The target was glutamine amidotransferase.

Target sequence: MSALPFLIIETGQPVPAVKRYGRFPHWIRVAAGLAEHETVAIDVANGDRLPDHDGFAGTIVSGSAAFVTDRADWSERSAEWLRDAAHEGMPLLGICYGHQLLAHALGGEVDYNPAGRESGTIALELHPPAEQDPLFAGLPAHFPAHATHLQTVVRAPEGAIVLAHSRQDRCHAFRWGRATWGVQFHPEFATHHMRGYVQARAECIARHGLCARKLAQEVTAAPVARKLLRRFVHHARGLQTVNADPAAHTQKQR

Starting minibinder sequence: MTEEEIIRISDLFEYLEDEIVDLKEEYGNDELYAALQAALEELMSRFDRLVEEQEEEEEEEER

A model of the two together, with the target as the first chain:
């Protein structure tokens, strides 16, 4: 029996300087250990339609240079789809834009970060609930992660458990329900992706009072953060195996 | 370099980055693996420059 594929919702493309290394679905697959045939990628920002929820082990939502607060039609339709999928118990992981979109979809609030732009390899600090979280359990109390964003989840959705923060962003990760996660950082970035983003955003970084050259020099590997993609895939597949067992369903009804 | 070559080389760097971390966790030799990570970062930096030079040359030829 073939495992169900993962849906990747592409919400934008990398900055031109690093797009030479592929698009977000490719980077997500590499970091998650997924072959191309184990995924279905759709580009909602470019007009692709959202499929029915059936037939996926889980869904990963990519980052974007777009803003959730602009409420573009494709973004709002995606938020509605994600809200319904989350309530149905589909495993979901939103990355950067996708983290914000999930928060928005579930009733949270997204806005410009009053602390300004966060760029580079930053220090994440886990909150105590992370010790019991299926994805974060057993990880160090703090670890580096790659970030590049102007907006933030200023208020997590009701019922969400906030799992991590950085100095500049108080909701760097959350879980809603049993299987919905958002992460503001980019677990799919390697060091060359992050360094390229810092360099491409140098003007914006300077306008926010930061030094792009220093941030680029400080980019380091973020292996703990990268593990989250493989952990999500493994967890989602475990849930799929239980849900796909017809004998298990029959036993419960009897 | 073709787009395929660039992507495949980028993937190789990601694999090496992850593998160096796994080896450090397994064997513990912090000084060795810090040196290996630094060498990988230098290699990636040189690769990035080659790609940028190719893109600049292609843009000039299109004028």
């Amino acid at each position: 029996m073939s495992a169900l594929p993962f849906l990747i919702i592409e919400t934008g493309q990398p900055v031109p300087a690093v797009k030479r290394y592929g698009r977000f679905p490719h980077w997500i697959r590499v970091a998650a250990g997924l072959a191309e045939h184990e995924t279905v990628a759709i580009d909602v920002a470019n007009g692709d339609r959202l499929p029915d929820h059936d037939g996926f082990a889980g869904t990963i939502v990519s980052g974007s240079a777009a803003f959730v607060t602009d409420r573009a039609d494709w973004s709002e339709r995606s938020a509605e789809w994600l809200r319904d999928a989350a309530h149905e118990g589909m495993p979901l992981l939103g990355i950067c834009y996708g983290h914000q979109l999930l928060a928005h979809a579930l009733g949270g609030e997204v806005d410009y970060n009053p602390a300004g732009r966060e760029s580079g390899t930053i220090a994440l600090e886990l909150h105590p609930p992370a010790e019991q979280d299926p994805l974060f359990a057993g990880l160090p109390a703090h670890f580096p992660a790659h970030a590049t964003h102007l907006q933030t989840v200023v208020r997590a959705p009701e019922g969400a458990i906030v799992l991590a923060h950085s100095r500049q962003d108080r909701c760097h990760a959350f879980r809603w329900g049993r299987a919905t996660w958002g992460v503001q950082f980019h677990p799919e970035f390697a060091t060359h992706h992050m360094r390229g983003y810092v360099q491409a955003r140098a003007e914006c970084i300077a306008r926010h009072g930061l030094c792009a050259r220093k941030l680029a020099q400080e980019v380091t590997a973020a292996p703990v953060a990268r593990k989250l993609l493989r952990r999500f895939v493994h967890h989602a597949r475990g849930l799929q195996t239980v849900n796909a067992d017809p004998a298990a369903h029959t036993q419960k009804q009897r | 370099m073709t787009e395929e070559e660039i992507i495949r080389i980028s993937d190789l760097f990601e694999y090496l980055e992850d593998e160096i971390v796994d080896l450090k966790e397994e064997y513990g030799n912090d000084e060795l693996y810090a040196a290996l990570q630094a060498a990988l970062e230098e290699l990636m930096s040189r690769f990035d420059r080659l790609v940028e030079e190719q893109e600049e040359e292609e843009e000039e030829e299109e004028r």

All structures and changes in binding described here were predicted by computer rather than measured at the bench.

## Mutant 1: position 17

Changing Glu17 to Leu in the binder's first helix ranked far worse than the starting design, the initial baseline. The glutamate had hydrogen-bonded to the backbone of target Thr191 and rested against Ala221. Leucine's side chain cannot make that bond, which may explain why the mutant could not be placed reliably on the target.

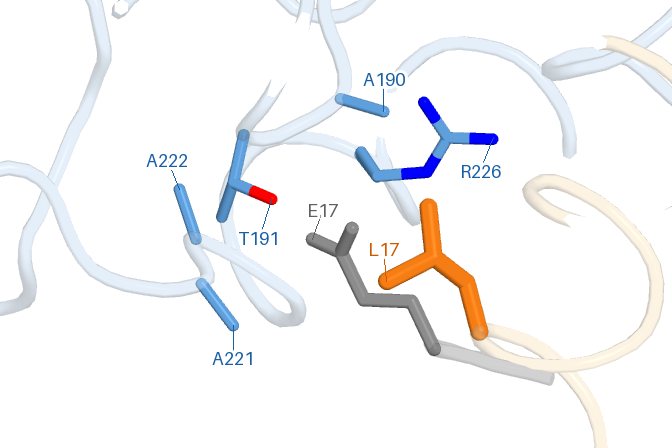
Glu17 (gray) to Leu (orange), overlaid on the baseline pose, with target Thr191 and Ala221 in blue. Each close-up shows one of several predicted models, with close polar atoms joined by dashes; the text goes by what most predictions agree on, which may be fewer bonds.

## Mutant 2: position 21

Val21 to Ala, further along the binder's first helix, was predicted to be helpful and became the baseline. Both side chains touched target Pro223, so the contacts do not explain the gain. Perhaps a lone methyl group fitted more easily against the rigid ring.

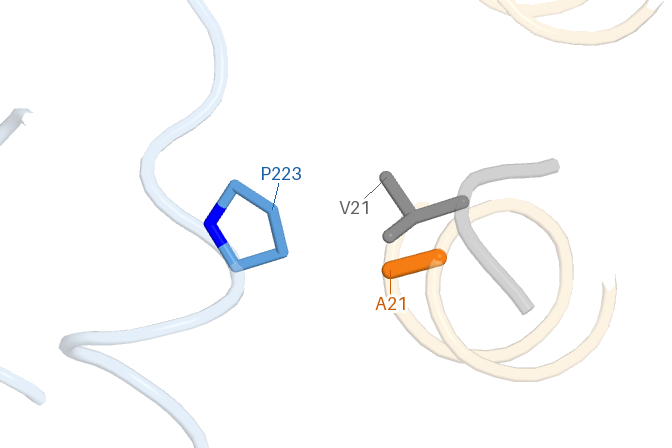
Val21 to Ala beside target Pro223.

## Mutant 3: position 18

The first-helix mutation Asp18 to Tyr ranked worse. Aspartate had formed a salt bridge with target Arg226. Tyrosine instead lay against Ala190, Ala222, Pro223 and Arg226 and hydrogen-bonded to the Phe189 backbone, while binder Glu14 lost touch with target Val30 and His193. The broader packing apparently did not make up for the lost charge pair.

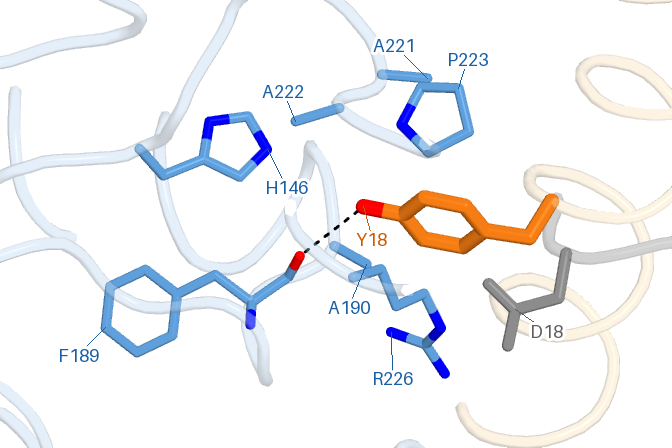
Asp18 to Tyr among target Phe189, Ala190, Pro223 and Arg226.

## Mutant 4: position 6

With Ile6 changed to Thr, the binder was predicted to bind much more weakly. This isoleucine, early in the first helix, had leaned on target Arg20 and Tyr21. Threonine is smaller and more polar, probably a poor match for the aromatic ring and the arginine's hydrocarbon stem, and no dependable binding mode emerged.

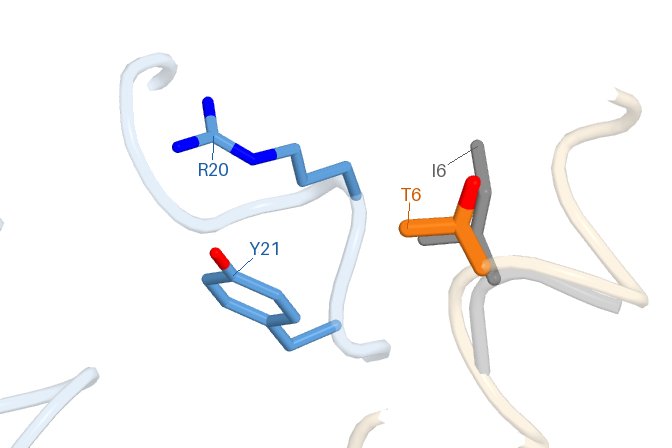
Ile6 to Thr beside target Arg20 and Tyr21.

## Mutant 5: positions 6 and 7

Ile6 to Glu together with Ile7 to Arg ranked far worse. The isoleucines had jointly covered target Arg20, Tyr21, Gly22 and His26, and the mutant's placement was uncertain. Putting charges into this nonpolar patch of the binder likely spoiled its packing, though the two effects cannot be separated.

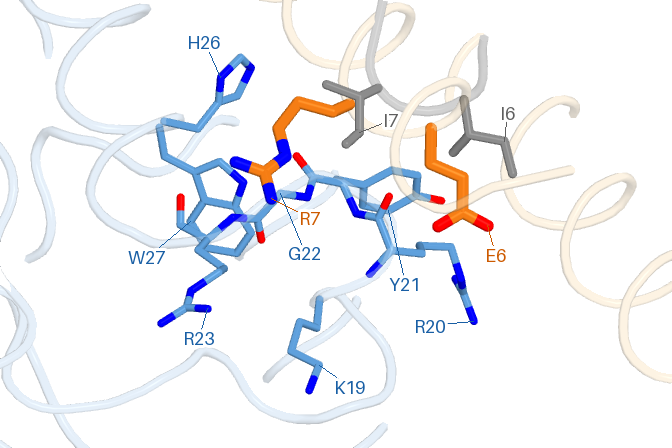
Ile6 to Glu and Ile7 to Arg, overlaid on the baseline pose, near target Arg20, Tyr21 and His26.

## Mutant 6: positions 21 and 25

Pairing Ala21 to Arg with Glu25 to Leu, late in the first helix, was predicted to be very harmful. The alanine had met target Pro223, and the glutamate had formed a salt bridge with Lys227. No convincing complex remained. Crowding at the proline, loss of the bridge or a new positive charge near the lysine could each have contributed.

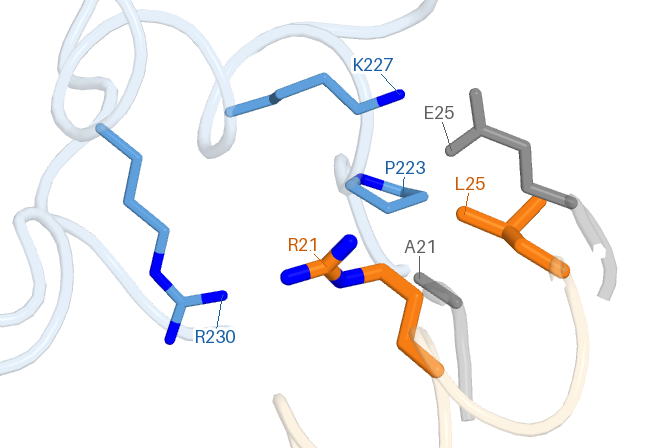
Ala21 to Arg and Glu25 to Leu with target Pro223, Lys227 and Arg230.

## Mutant 7: position 48

In the second helix, Asp48 to Glu ranked better and was carried forward. Aspartate had hydrogen-bonded to target Tyr21, whereas glutamate lay against His192 and formed a salt bridge with Arg195. The extra methylene presumably brought the carboxylate within reach of a charged partner. Binder Met44 also gained contact with target Thr191, and binder Val51 with target Tyr21.

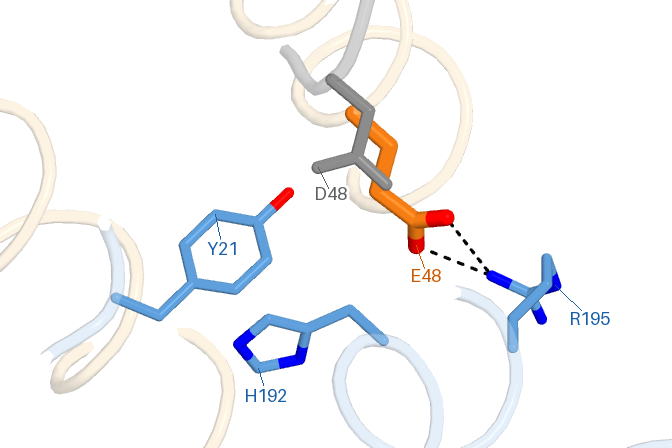
Asp48 to Glu with target Tyr21, His192 and Arg195.

## Mutant 8: position 21

Weaker binding was predicted for binder Ala21 to Trp. The indole kept the contact with target Pro223 and reached Val224, but binder Val51 came away from target Tyr21. As with valine earlier, a side chain larger than alanine seemed to seat the binder less well.

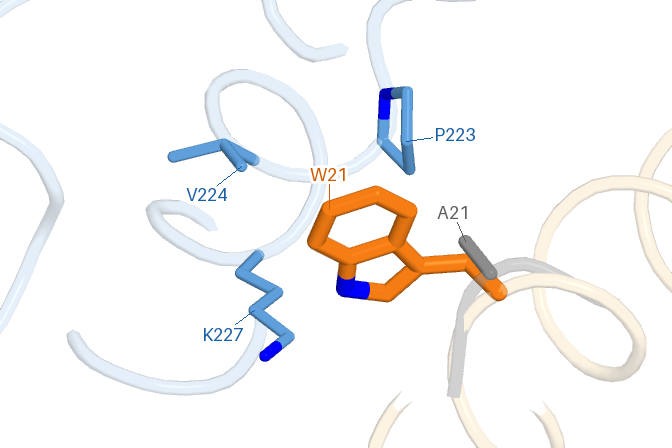
Ala21 to Trp beside target Pro223, Val224 and Lys227.

## Mutant 9: position 11

Asp11 to His, in the first helix, was predicted to be harmful. Histidine still touched target His26 and added Val30, but gave up the aspartate's hydrogen bond to His26. That bond may have mattered more than those gained elsewhere, although binder Ile7 also lost contact with target Tyr21.

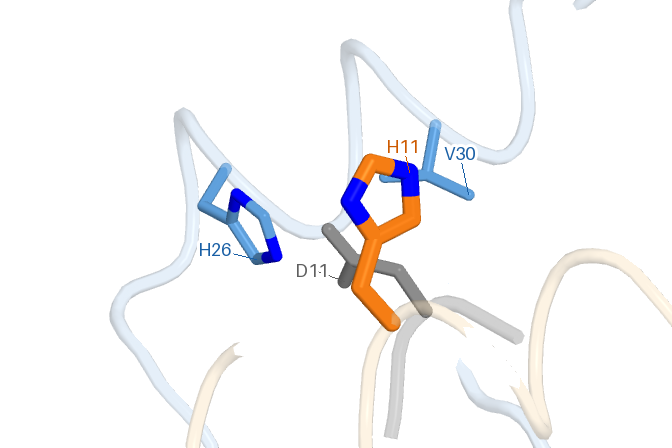
Asp11 to His with target His26 and Val30.

## Mutant 10: positions 6, 21 and 55

The combination of Ile6 to Pro, Ala21 to Leu and Glu55 to Asp ranked far worse. In the baseline, these residues had respectively covered target Arg20 and Tyr21, touched Pro223 and formed a salt bridge with Arg20. The mutant had no well-defined position. Proline can disrupt a helix, leucine adds bulk and aspartate shortens the acid's reach, so any of them could have been responsible.

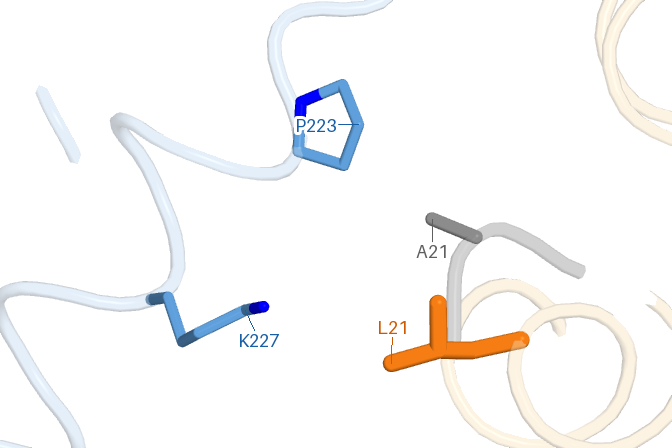
Ala21 to Leu, overlaid on the baseline pose, near target Pro223 and Lys227.

## Mutant 11: position 18

Replacing Asp18 with Asn was predicted to weaken binding. The amide hydrogen-bonded to target Arg226, Arg230 and the Val30 backbone, but the salt bridge to Arg226 was gone, and contacts shifted elsewhere. Since asparagine is nearly the same size as aspartate, this result and the tyrosine mutant together suggest that the negative charge mattered.

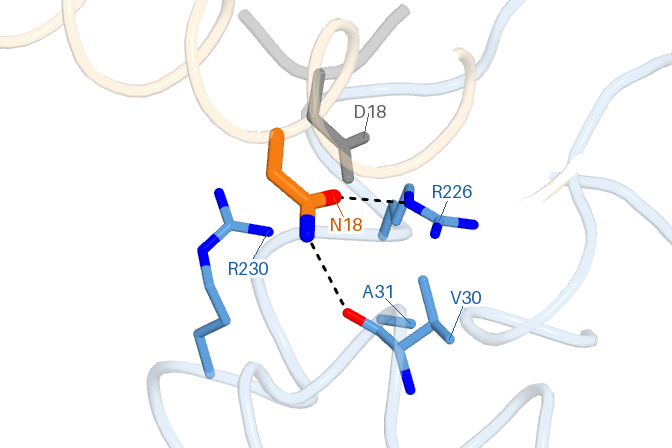
Asp18 to Asn with target Val30, Arg226 and Arg230.

## Mutant 12: positions 10, 14 and 17

Ser10 to Ala, Glu14 to Arg and Glu17 to Pro were together predicted to be very harmful. Serine had hydrogen-bonded to target His192, the first glutamate had paired with Arg226, and the second had touched Ala221. Removing a hydroxyl, reversing a charge and placing proline in mid-helix left no trustworthy complex, and no way to single out a cause.

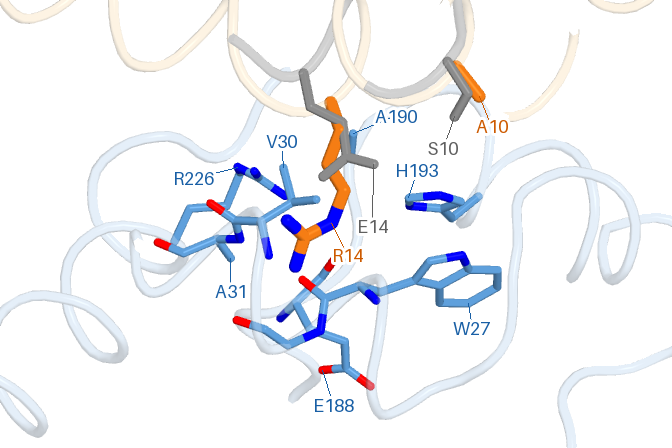
Ser10 to Ala and Glu14 to Arg, overlaid on the baseline pose, near target Val30, His193 and Arg226.

## Mutant 13: positions 17 and 51

A mutant carrying Glu17 to Ala and Val51 to Ser ranked far worse. It trimmed side chains that had met target Ala221 and Tyr21, respectively, and could not be positioned with confidence. The earlier leucine result makes loss of the binder's Glu17 a plausible cause, though the serine may have contributed.

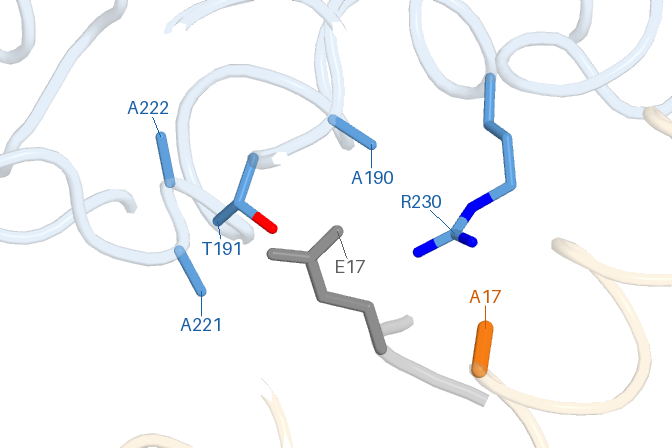
Glu17 to Ala, overlaid on the baseline pose, near target Ala190, Thr191 and Ala221.

## Mutant 14: positions 7 and 17

Much weaker binding was predicted for Ile7 to Thr with Glu17 to Lys. The isoleucine had sat against target Tyr21 and His26, and the glutamate against Ala221. The modelled complex was too uncertain to interpret, but reduced nonpolar packing and the charge reversal are both reasonable suspects.

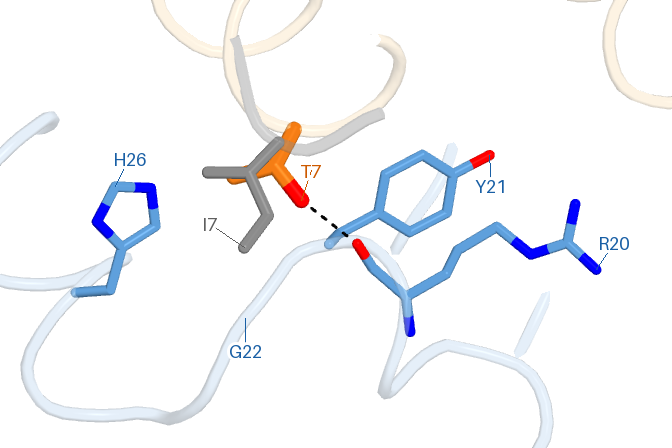
Ile7 to Thr with target Tyr21, Gly22 and His26.

## Mutant 15: positions 14, 22 and 51

Glu14 to Ile, Asp22 to Trp and Val51 to Phe were predicted to be harmless as a set, but brought no gain and were not kept. Isoleucine stayed against target Val30 and His193, with a hydrogen bond from its backbone replacing the salt bridge to Arg226. Tryptophan gave up the bridge to target Arg230 and found no lasting partner, while phenylalanine met Arg20 instead of Tyr21. New packing, including binder Phe13 against target His192, may have offset the losses.

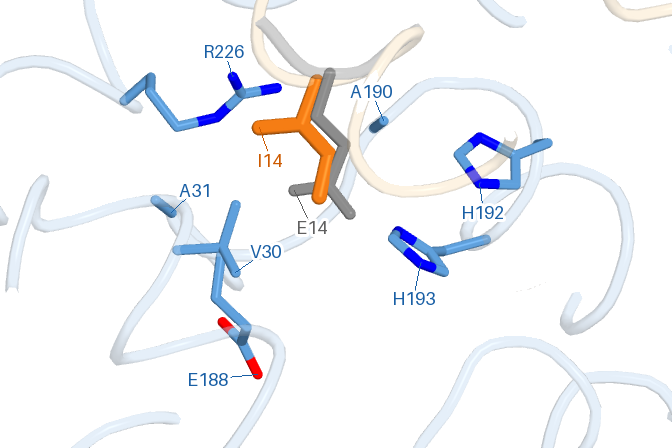
Glu14 to Ile among target Val30, His193 and Arg226.

## Mutant 16: positions 41 and 45

The second-helix pair Glu41 to Asp and Ser45 to Arg ranked better and became the baseline. Aspartate preserved the salt bridge to target Arg195. The new arginine lay alongside that same residue, which serine had only grazed, bringing like charges close. Nearby binder acids may have tempered the repulsion, but the contacts do not clearly explain the gain, and neither mutation was tried alone.

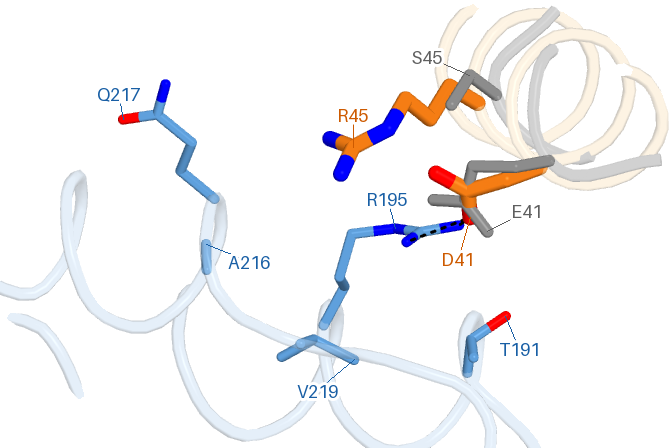
Glu41 to Asp and Ser45 to Arg with target Arg195 and Gln217.

## Mutant 17: positions 14, 44 and 55

The mutant combining Glu14 to Ala, Met44 to Thr and Glu55 to Thr was predicted to bind more tightly, and all three mutations were kept. Alanine lost the salt bridge to target Arg226 and only brushed the surface. Binder Thr44 maintained contact with target His192, and binder Thr55 hydrogen-bonded to target Arg20, which the glutamate had scarcely reached. Elsewhere, binder Glu3 paired with target Arg20, and binder Glu17 settled against target Ala190 and Thr191. The credit cannot be assigned to any one mutation.

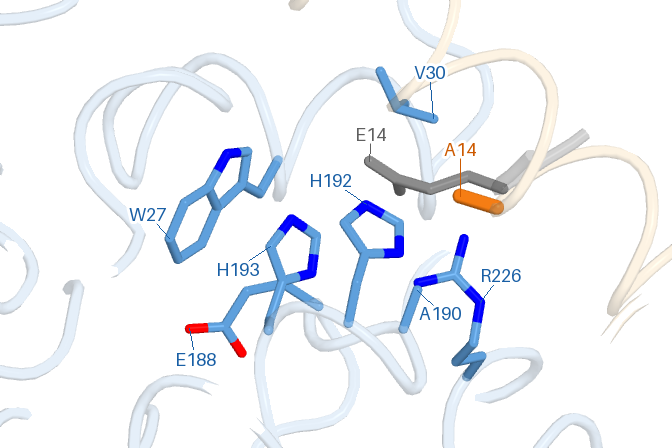
Glu14 to Ala among target Val30, Ala190, His192 and Arg226.

## What the predictions favor

That last mutant was the best design and ranked far better than the start, with a confidently predicted interface. It carried Glu14 to Ala, Val21 to Ala, Glu41 to Asp, Met44 to Thr, Ser45 to Arg, Asp48 to Glu and Glu55 to Thr.

Final sequence: MTEEEIIRISDLFAYLEDEIADLKEEYGNDELYAALQAALDELTRRFERLVEEQTEEEEEEER

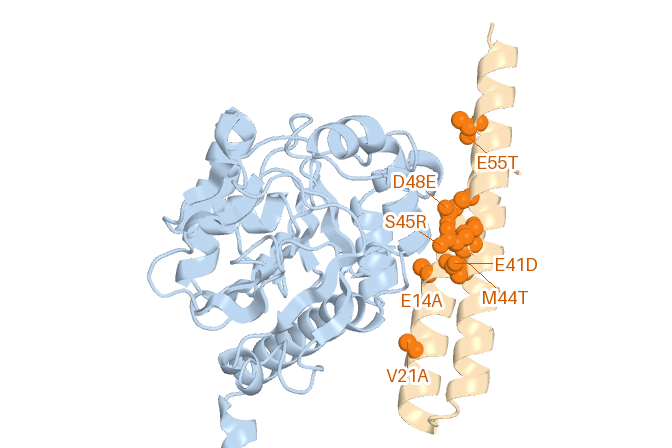
The final complex, with the target pale blue, the binder pale orange and side chains that differ from the start as orange spheres.

On the binder's first helix, the predictions favor a nonpolar isoleucine at position 6, and probably at 7, over the target's Arg20, Tyr21 and His26 patch. They also favor specific acids: Asp11 to hydrogen-bond with target His26, Glu17 beside target Thr191, and Asp18 to pair with target Arg226. Binder position 21 did best as a small alanine against target Pro223. Position 14 did not need its acid, at least alongside other mutations.

On the second helix, they favor a glutamate at 48, long enough to reach target Arg195. Binder Asp41 and Arg45 beside that arginine, and the threonines at 44 and 55, are supported only in combination.

The changes to avoid are a polar side chain at binder position 6, histidine at 11, loss of the glutamate at 17, a neutral residue at 18 and bulk at 21. Touching more of the target was not enough, since the larger side chains tried alone at 11, 18 and 21 all did so and still ranked worse.